# Reshaping an antibody interface on a Chryseobacterium secreted protein

The antibody covered a patch of beta strands and adjoining loops on a putative secreted protein (Por secretion system target) from Chryseobacterium. That surface mixed lysines and aspartates with exposed backbone and a cluster of hydrophobic side chains. All structures and binding outcomes described here were computed, and none came from an assay.

Target sequence: MKNSCAETFSKTITIGSLGTADMKVQPELTFYPNPVKDFCHIKSKEKIKDIMVYDMAQRKLSDWKSLHTYDIQLDFSTYSKGVYMISILYENDRRESIKIMVK

Starting antibody Fv: VH: EVQLVESGGGLVQPGGSLRLSCATSGFTSDYDWSSWVRQAPGKGLVWIGEVNAHGDIINYTPSLKDQFTISRDNAKNTLYLQMNSLRAEDTAVYYCTRNDHNGYILRSGLFTYWGQGTLVTVSS VL: DIQMTQSPSSLSASVGDRVTITCRASQDIRKALNWYQQKPGKAPKLLIYYADKLQSGVPSRFSGSGSGTDFTFTISSLQPEDIATYYCQQYRKPPWTFGQGTKLEIK

Folding the sequences together gives this model.
């Protein structure tokens, strides 16, 4: 099966100190594949502390704490088909959410 | 060094109750999905249930849900199995297990680390 | 619930033999299958995950294959320390379930 996850990027741009002509935009978070059948790769330039997974009814299905990593895989092989929200807590307490489709 | 140590097993009368404990230490991440699994003498492995890292999601084998309660106390690094209305068929070695996630693959249903087990004997 | 059936229930083999154990799932589990070794008087030890991935520190004589409903566990050259009962376990859907075990003895 083809990996069909479209990568979704979340970016932070520091404006002012870098100047507007310097477009060094680096994705802070990449994830693939989406849709996912088995494993979703999550890579971040910020250090990840916790990950939580919710269904679209906002029920928490899973979590992991104290990961201390930049690069992980989520095993979705046990999840029913559908759309899920992945909430990421970074070491600096910043939060970010992404949606992923499990097929 | 990673350790899981079960305690609280022993002889109990039918209809009785018992609480098992699993002390954990040596993990680089303090919390992950953890399970209880049992094995009757000379028999195979049966998953009882699991609890997530935060202790707020608990899943059971449906046929065992009415007898067993799983909890954790993260301040004490301890998992618990409360066992009620025990019957002879509940005689088994009870293991606690923990998933391995050393930062790379996050999943449930993987039993990477096991304690030594504690024997529960339900007998008159 | 997904039922896991192992074959054979027991076997004897000589040191150096190739040993094969099979595991069948009652429904499609893709590759969500683990293999464990349990030596007498000890807790189980994870050997193989995701049907064919070797757990860290496990000797390369152990391997797994398969997908869907039919899975195979192989010891390429049996060693004396491999006396154990071997279990497959699915993690496609809760409850997580094990095969009944295969007892391996050395002749």
């Amino acid at each position: 099966m083809k990996n069909s996850c479209a990568e979704t990027f979340s970016k932070t741009i520091t404006i002012g100190s870098l100047g507007t002509a310097d477009m060094k935009v680096q994705p802070e978070l990449t994830f693939y594949p989406n849709p996912v059948k088995d494993f979703c790769h999550i890579k971040s330039k910020e250090k990840i502390k916790d990950i939580m997974v919710y269904d679209m009814a906002q029920r928490k299905l899973s979590d992991w704490k104290s990961l201390h990593t930049y690069d992980i895989q989520l095993d979705f092989s046990t999840y029913s088909k559908g759309v899920y929200m992945i909430s990421i807590l970074y070491e600096n307490d910043r939060r970010e959410s992404i949606k992923i489709m499990v097929k | 060094e990673v350790q899981l140590v079960e305690s609280g097993g022993g002889l109990v009368q039918p209809g009785g109750s018992l609480r098992l404990s699993c002390a954990t230490s040596g993990f680089t991440s303090d919390y992950d999905w953890s399970s209880w699994v049992r094995q009757a003498p000379g028999k195979g492995l049966v998953w009882i249930g699991e609890v997530n890292a935060h202790g707020d999601i608990i899943n059971y084998t449906p046929s065992l849900k009415d007898q067993f309660t799983i909890s954790r106390d993260n301040a004490k690094n301890t998992l618990y199995l409360q066992m009620n209305s025990l019957r002879a068929e509940d005689t088994a070695v009870y293991y606690c297990t923990r998933n391995d996630h050393n930062g790379y693959i996050l999943r449930s249903g993987l039993f990477t680390y096991w304690g030594q087990g504690t024997l529960v004997t339900v007998s008159s | 619930d997904i039922q896991m059936t192992q074959s054979p229930s027991s076997l004897s083999a000589s040191v150096g033999d190739r040993v094969t154990i099979t595991c069948r799932a009652s429904q499609d589990i893709r590759k969500a299958l683990n293999w464990y070794q349990q030596k007498p008087g000890k807790a189980p030890k994870l050997l193989i995950y995701y049907a064919d991935k070797l757990q860290s520190g496990v000797p390369s004589r152990f391997s797994g294959s398969g997908s869907g409903t039919d899975f195979t566990f192989t010891i390429s050259s049996l060693q004396p320390e491999d006396i154990a009962t071997y279990y497959c376990q699915q993690y496609r859907k809760p409850p997580w379930t094990f095969g009944q075990g295969t007892k391996l003895e050395i002749k």

Residues are numbered sequentially along each chain, without an antibody numbering scheme. Each variant was built on the working design, meaning the best one so far, and compared with it.

## CDR-H2 and CDR-L2

The first swap was heavy-chain alanine 53 to serine. The alanine packed against target Lys65 and made a backbone hydrogen bond to target Asp63. The serine variant was predicted to be a weaker hit than the working design and was set aside. It gave no reliable bound structure, but a plausible explanation was that a hydroxyl fitted poorly where a methyl had rested against the lysine.

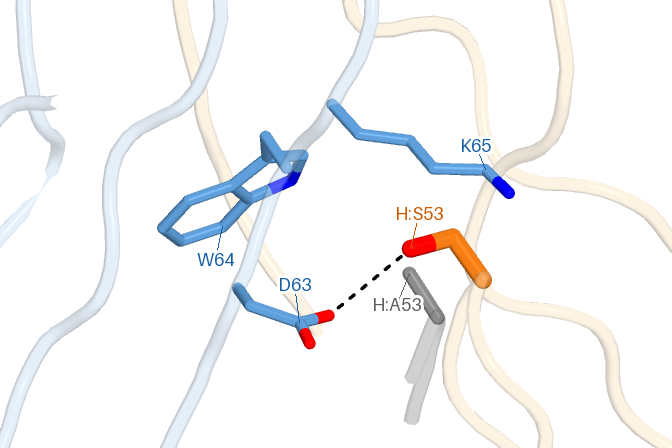
Heavy-chain alanine 53 to serine near target Asp63, Trp64 and Lys65, with the old side chain gray, the new one orange and target residues blue. These views use one predicted model apiece and draw its polar contacts as dashes; some don't hold up in repeat predictions, and the text doesn't count them.

Next came light-chain tyrosine 50 to leucine. The tyrosine hydrogen-bonded to target Asp38 and lay against both that residue and target Phe39. The swap rendered the binder less potent in the prediction, so tyrosine stayed. The complex could not be modelled with confidence. Leucine is hydrophobic too, but it may have been a poor substitute for a flat ring beside Phe39.

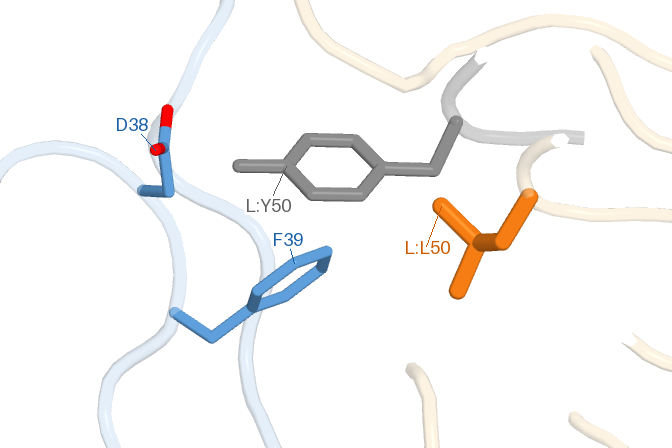
Light-chain tyrosine 50 to leucine near target Asp38 and Phe39.

## The CDR-H3 backbone and the edges of the site

Heavy-chain tyrosine 104 to glycine removed the side chain from a residue whose contact was a backbone-to-backbone hydrogen bond with target Gln73. The glycine variant was predicted to outbind the working design and replaced it. The bond to Gln73 survived, and heavy-chain Asp30 now packed against target Ser66. The ring was evidently dispensable, and glycine's wider range of backbone angles may have helped the loop settle along the target strand.

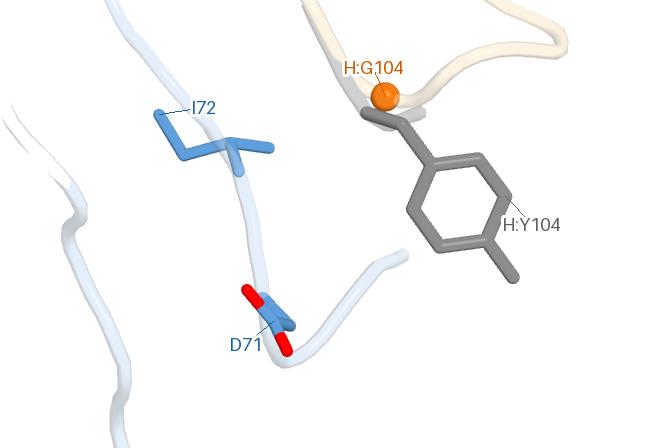
Heavy-chain tyrosine 104 to glycine near target Asp71 and Ile72.

Heavy-chain aspartate 30 to glutamate lengthened the side chain resting on Ser66 while keeping its charge. Following this swap, the complex showed essentially unchanged predicted binding, and aspartate was retained. The glutamate only grazed Ser66. Light-chain Arg92 also lost its hydrogen bond to the backbone of target Ser77, and light-chain Trp96 left target Thr78, which suggested that these contacts contributed little.

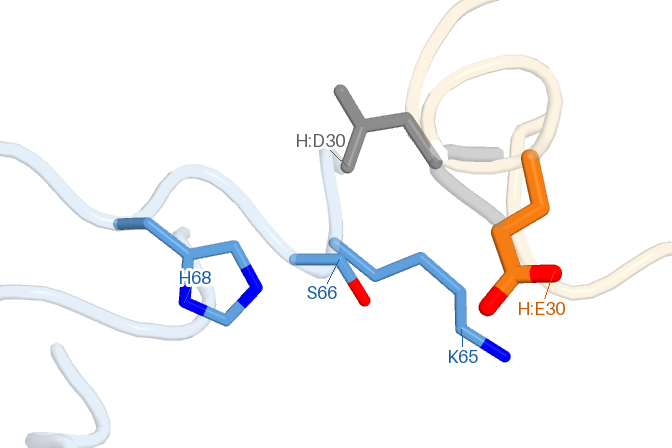
Heavy-chain aspartate 30 to glutamate near target Lys65, Ser66 and His68.

Light-chain tyrosine 50 to phenylalanine removed just the hydroxyl. In the current working design, the tyrosine's only contact was packing against target Phe39. Computed binding was about the same, and the swap was not adopted. Phenylalanine packed against target Asp38 and Phe39, while heavy-chain Asp30 slipped off Ser66. Together with the leucine result, this suggested that the ring mattered more than the hydroxyl.

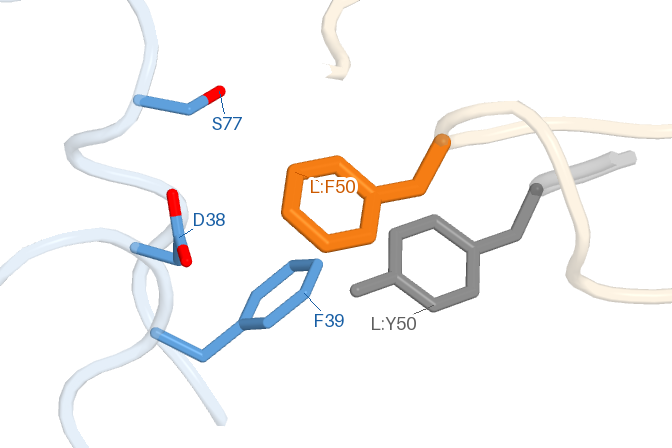
Light-chain tyrosine 50 to phenylalanine near target Asp38, Phe39 and Ser77.

## Around the target's aspartates and lysines

One variant combined three heavy-chain swaps: aspartate 32 to asparagine, isoleucine 57 to arginine and arginine 107 to histidine. Asp32 had brushed target Trp64, Ile57 had packed along target Lys60, Leu61 and Ser62, and Arg107 had formed a salt bridge with target Asp75. Predicted binding was severely impaired, and all three were discarded. No dependable structure emerged. Arg57 might have been repelled by Lys60, and the shorter, mostly neutral histidine might have served Asp75 poorly, but the effects could not be separated.

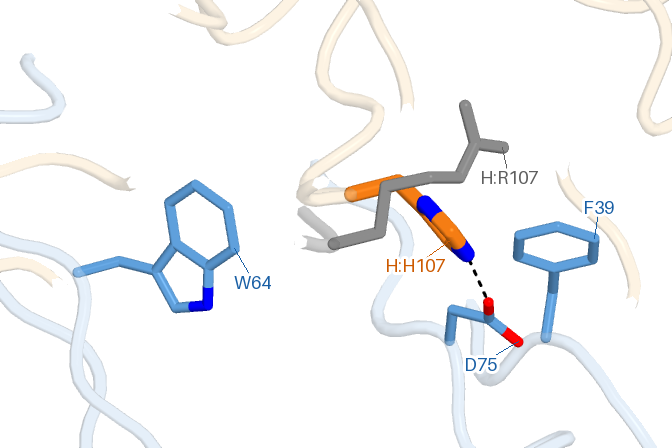
Heavy-chain arginine 107 to histidine near target Phe39, Trp64 and Asp75.

Light-chain arginine 30 to phenylalanine altered a residue that packed against target Lys37, hydrogen-bonded to its backbone and formed a salt bridge with target Asp38. This binder was a far weaker predicted hit than the working design, so arginine remained. Its placement on the target was uncertain. A phenyl ring has neither charge nor hydrogen-bond donors, and it probably could not satisfy this polar loop.

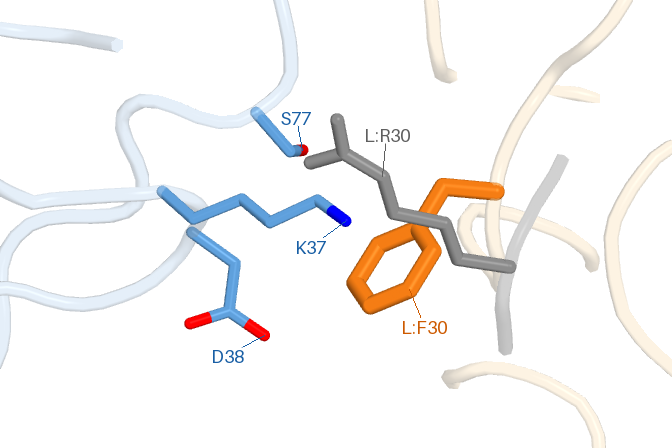
Light-chain arginine 30 to phenylalanine near target Lys37, Asp38 and Ser77.

Heavy-chain tyrosine 31 to aspartate exchanged a ring that lay against target Lys65 for a small acid. The swap made the binder more potent in the model and was carried forward. Asp31 still packed against Lys65 and added a backbone-to-backbone hydrogen bond with it. Heavy-chain Asp32 came to rest on target Trp64, while Asp30 lost its packing on Ser66. The smaller residue probably let the backbones approach each other. Its charge may also have suited the lysine, although no salt bridge appeared.

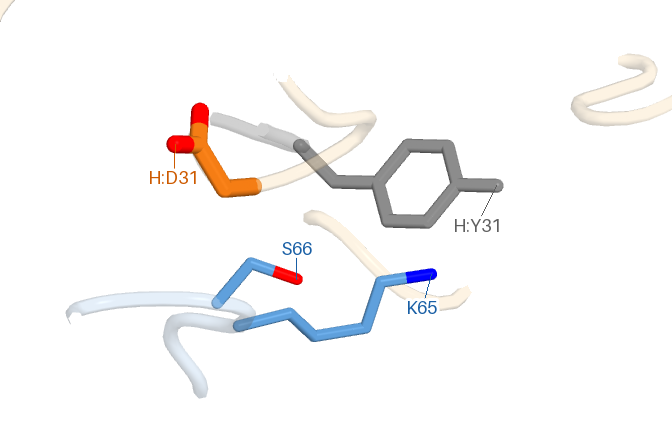
Heavy-chain tyrosine 31 to aspartate near target Lys65 and Ser66.

The next variant joined heavy-chain arginine 107 to methionine with light-chain tyrosine 91 to arginine and light-chain arginine 92 to phenylalanine. By then Arg107 packed against target Asp75 without a salt bridge, Tyr91 hydrogen-bonded to Asp75, and Arg92 contacted target Ser77 through packing and a hydrogen bond to its backbone. The variant was expected to outbind the working design, and it took over that role.

Arg91 now formed a salt bridge with Asp75, Met107 packed against Asp75 and target Phe39, and Phe92 lay on target Thr78. Light-chain Arg30 left target Lys37 and Asp38 for the backbone of target Ser77 and Tyr79, and light-chain Tyr50 regained its hydrogen bond to Asp38. The likely benefit was a division of labor, with the light chain pairing the charge and methionine covering nonpolar surface, though no single swap could be credited.

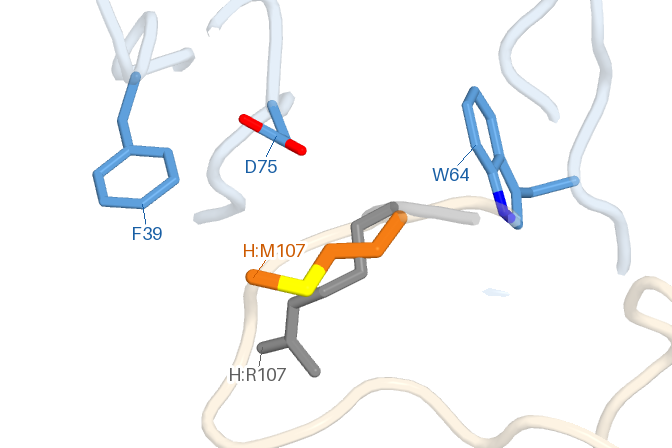
Heavy-chain arginine 107 to methionine near target Phe39, Trp64 and Asp75.

## Contacts with the target's backbone and nearby side chains

Heavy-chain glycine 104 to alanine added a methyl to the residue whose backbone paired with target Gln73. Following the swap, the complex showed greatly impaired binding in the calculation, and glycine was kept. There was no trustworthy structure to inspect. Bulk alone was an unlikely cause, since the much larger tyrosine had been accommodated earlier. A backbone shape that favored glycine was possible, but the size of the drop remained unexplained.

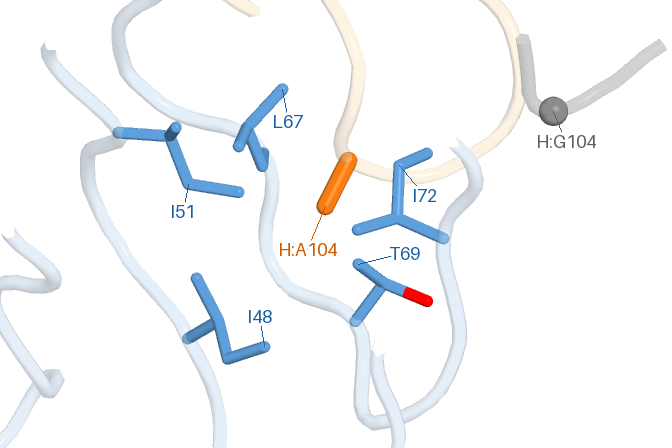
Heavy-chain glycine 104 to alanine, overlaid on the earlier design's pose, near target Ile48, Ile51, Leu67, Thr69 and Ile72.

Light-chain arginine 30 to serine shortened a residue that was now hydrogen-bonding to the backbone of target Ser77 and Tyr79. Predicted binding suffered badly, and the working design stood. The variant found no convincing bound arrangement. Serine is polar but short, so this result and the phenylalanine one suggested a need for arginine's combination of reach, charge and hydrogen-bond donors.

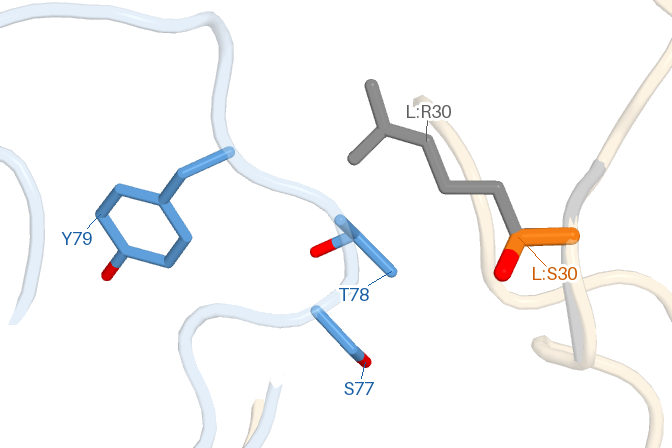
Light-chain arginine 30 to serine, overlaid on the earlier design's pose, near target Ser77, Thr78 and Tyr79.

Another variant combined heavy-chain aspartate 32 to alanine, heavy-chain aspartate 56 to asparagine and light-chain tyrosine 50 to leucine. Asp32 had hydrogen-bonded to target Trp64, and Asp56 had formed a salt bridge with target Lys60 while sitting near the like charge of target Asp63. Tyr50 had bonded to target Asp38 and packed against target Phe39 and Ser77. In predicted binding the variant was heavily impaired, and it was dropped.

Neither Ala32 nor Asn56 held a stable contact, and Leu50 kept only Phe39. In the heavy chain, Trp33 lost its hydrogen bond to target Ser62, His101 left target Leu67, and Met107 left Phe39. Removing several polar anchors at once probably loosened the interface, and leucine had already been unfavorable alone.

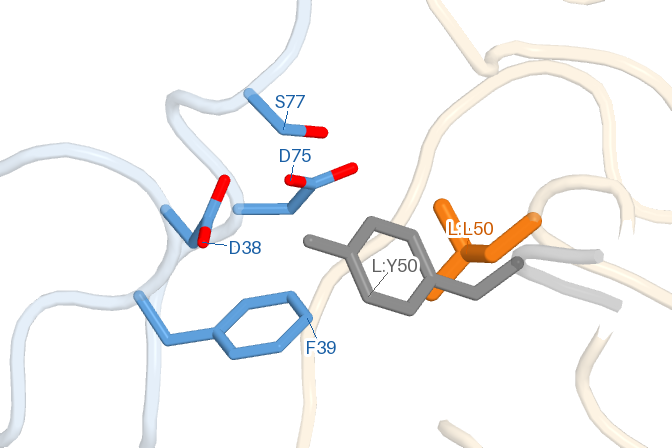
Light-chain tyrosine 50 to leucine near target Asp38, Phe39, Asp75 and Ser77.

## The heavy-chain loops along the target strands

Three heavy-chain swaps came together: serine 29 to aspartate, aspartate 30 to serine and histidine 54 to aspartate. Ser29 had skimmed target Ser66, and Asp30 had skimmed target Lys65 and Ser66. His54 had hydrogen-bonded to target Asp63 and packed against it and Lys65. The resulting binder was a stronger predicted hit and became the working design.

Asp54 formed salt bridges with target Lys60 and Lys65 and kept packing and a backbone hydrogen bond with Asp63. Asp29 made a backbone hydrogen bond to Ser66, while Ser30 remained marginal. Light-chain Arg30 returned from target Tyr79 to Lys37, and light-chain Tyr50 left target Ser77. Attraction to the lysines plausibly outweighed repulsion from Asp63, but the Asp54 swap was never tested alone.

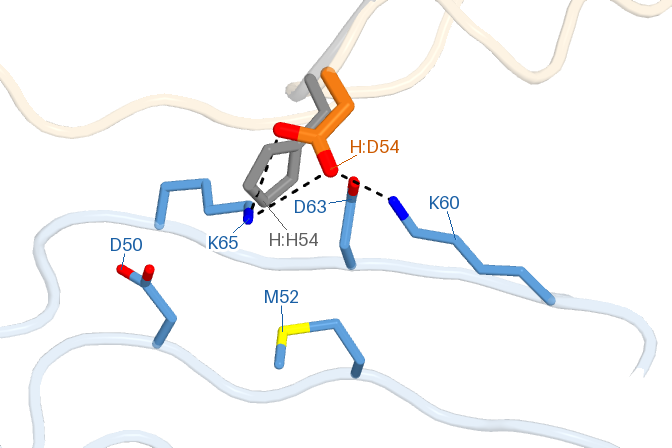
Heavy-chain histidine 54 to aspartate near target Asp50, Met52, Lys60, Asp63 and Lys65.

Heavy-chain isoleucine 105 to valine and leucine 106 to lysine were then combined with light-chain tyrosine 50 to aspartate. Ile105 had packed against target Phe39 and Gln73. Leu106 had nestled among target Ile51, Trp64, Leu67, Ile72 and Leu74, its backbone paired with Gln73 and Asp75. Tyr50 had contacted target Asp38 and Phe39. These swaps rendered the binder far less potent in the prediction, and none was kept.

No credible complex was obtained. Lysine would have brought a charge into a hydrophobic pocket, aspartate would have faced the like charge of Asp38, and valine would have offered less packing. Any of these could have contributed.

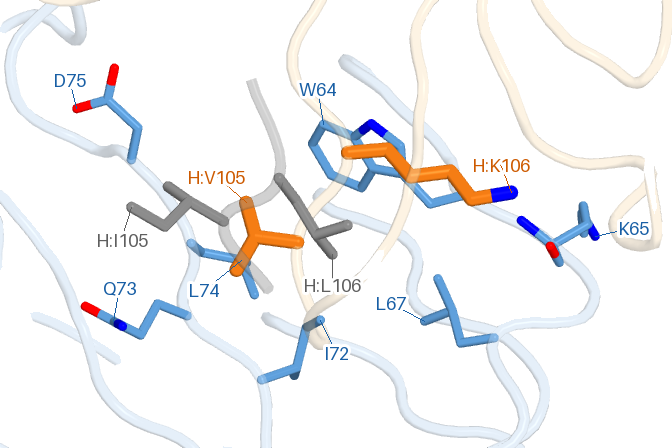
Heavy-chain leucine 106 to lysine and isoleucine 105 to valine, overlaid on the earlier design's pose, near target Trp64, Lys65, Leu67 and Ile72 through Asp75.

A further heavy-chain variant carried serine 30 to threonine, alanine 53 to glycine and glycine 104 to tyrosine. Ser30 had lightly touched target Lys65 and Ser66, Ala53 had packed against Lys65 with a backbone bond to target Asp63, and Gly104 had paired with target Gln73. This binder was predicted to underperform the working design by a wide margin and was set aside.

Tyr104 kept the Gln73 bond and packed against target Thr69 and Ile72, but Thr30 made no lasting contact and Gly53 only grazed Asp63. Heavy-chain Asp31, Asp32 and Asp54 lost their hydrogen bonds to target Lys65, Trp64 and Asp63, respectively. Losing the alanine's methyl may have unsettled this region, although restoring tyrosine also reversed an earlier predicted gain.

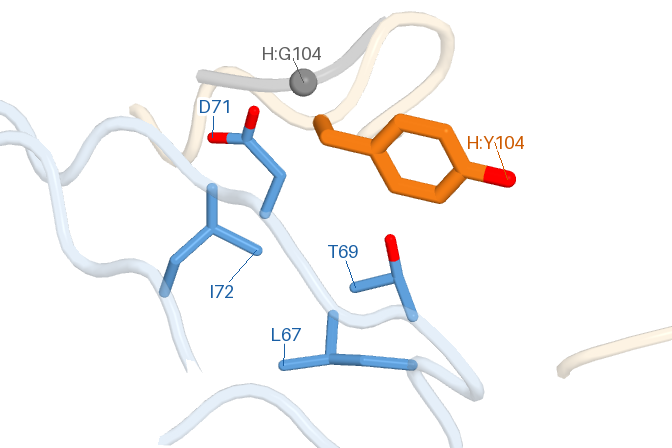
Heavy-chain glycine 104 to tyrosine near target Leu67, Thr69, Asp71 and Ile72.

## The interface as a whole

The best design overall carried heavy-chain Asp29, Ser30, Asp31, Asp54, Gly104 and Met107, with light-chain Arg91 and Phe92. It was predicted to bind far better than the starting antibody, with a confidently modelled interface.

Final antibody Fv: VH: EVQLVESGGGLVQPGGSLRLSCATSGFTDSDDWSSWVRQAPGKGLVWIGEVNADGDIINYTPSLKDQFTISRDNAKNTLYLQMNSLRAEDTAVYYCTRNDHNGGILMSGLFTYWGQGTLVTVSS VL: DIQMTQSPSSLSASVGDRVTITCRASQDIRKALNWYQQKPGKAPKLLIYYADKLQSGVPSRFSGSGSGTDFTFTISSLQPEDIATYYCQQRFKPPWTFGQGTKLEIK

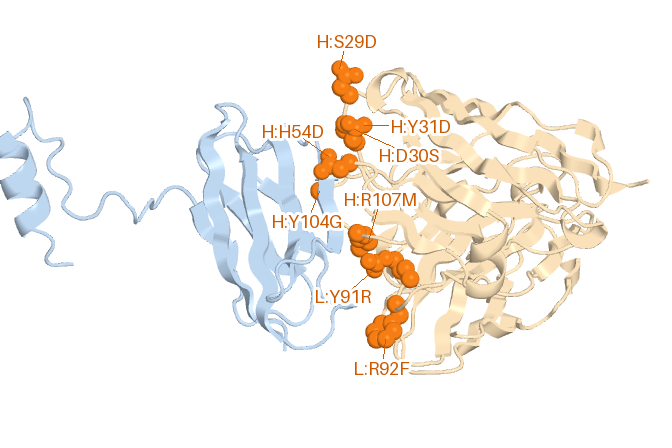
The final complex, with the target pale blue, the binder pale orange and side chains that differ from the start shown as orange spheres.

The predictions favored a hydrophobic center built on heavy-chain Leu106 in the target's pocket, with Ile105 and Met107 against target Phe39 and glycine at 104 pairing with the Gln73 backbone. Along the target stretch from Lys60 to Ser66, they favored small heavy-chain acids at 31, 32, 54 and 56, with alanine at 53 and packing from Trp33 and Ile57. On the light chain, they favored arginine at 30, an aromatic ring at 50 and arginine at 91 facing target Asp75. Several of these preferences rested on combined swaps or on modelled contacts alone.

The clearest things to avoid, by these predictions, were serine at heavy-chain 53, alanine or tyrosine at heavy-chain 104, leucine at light-chain 50, and phenylalanine or serine at light-chain 30. Less directly, they argued against putting a charge in the hydrophobic pocket or neutralizing the acids that faced target Lys60 and Trp64.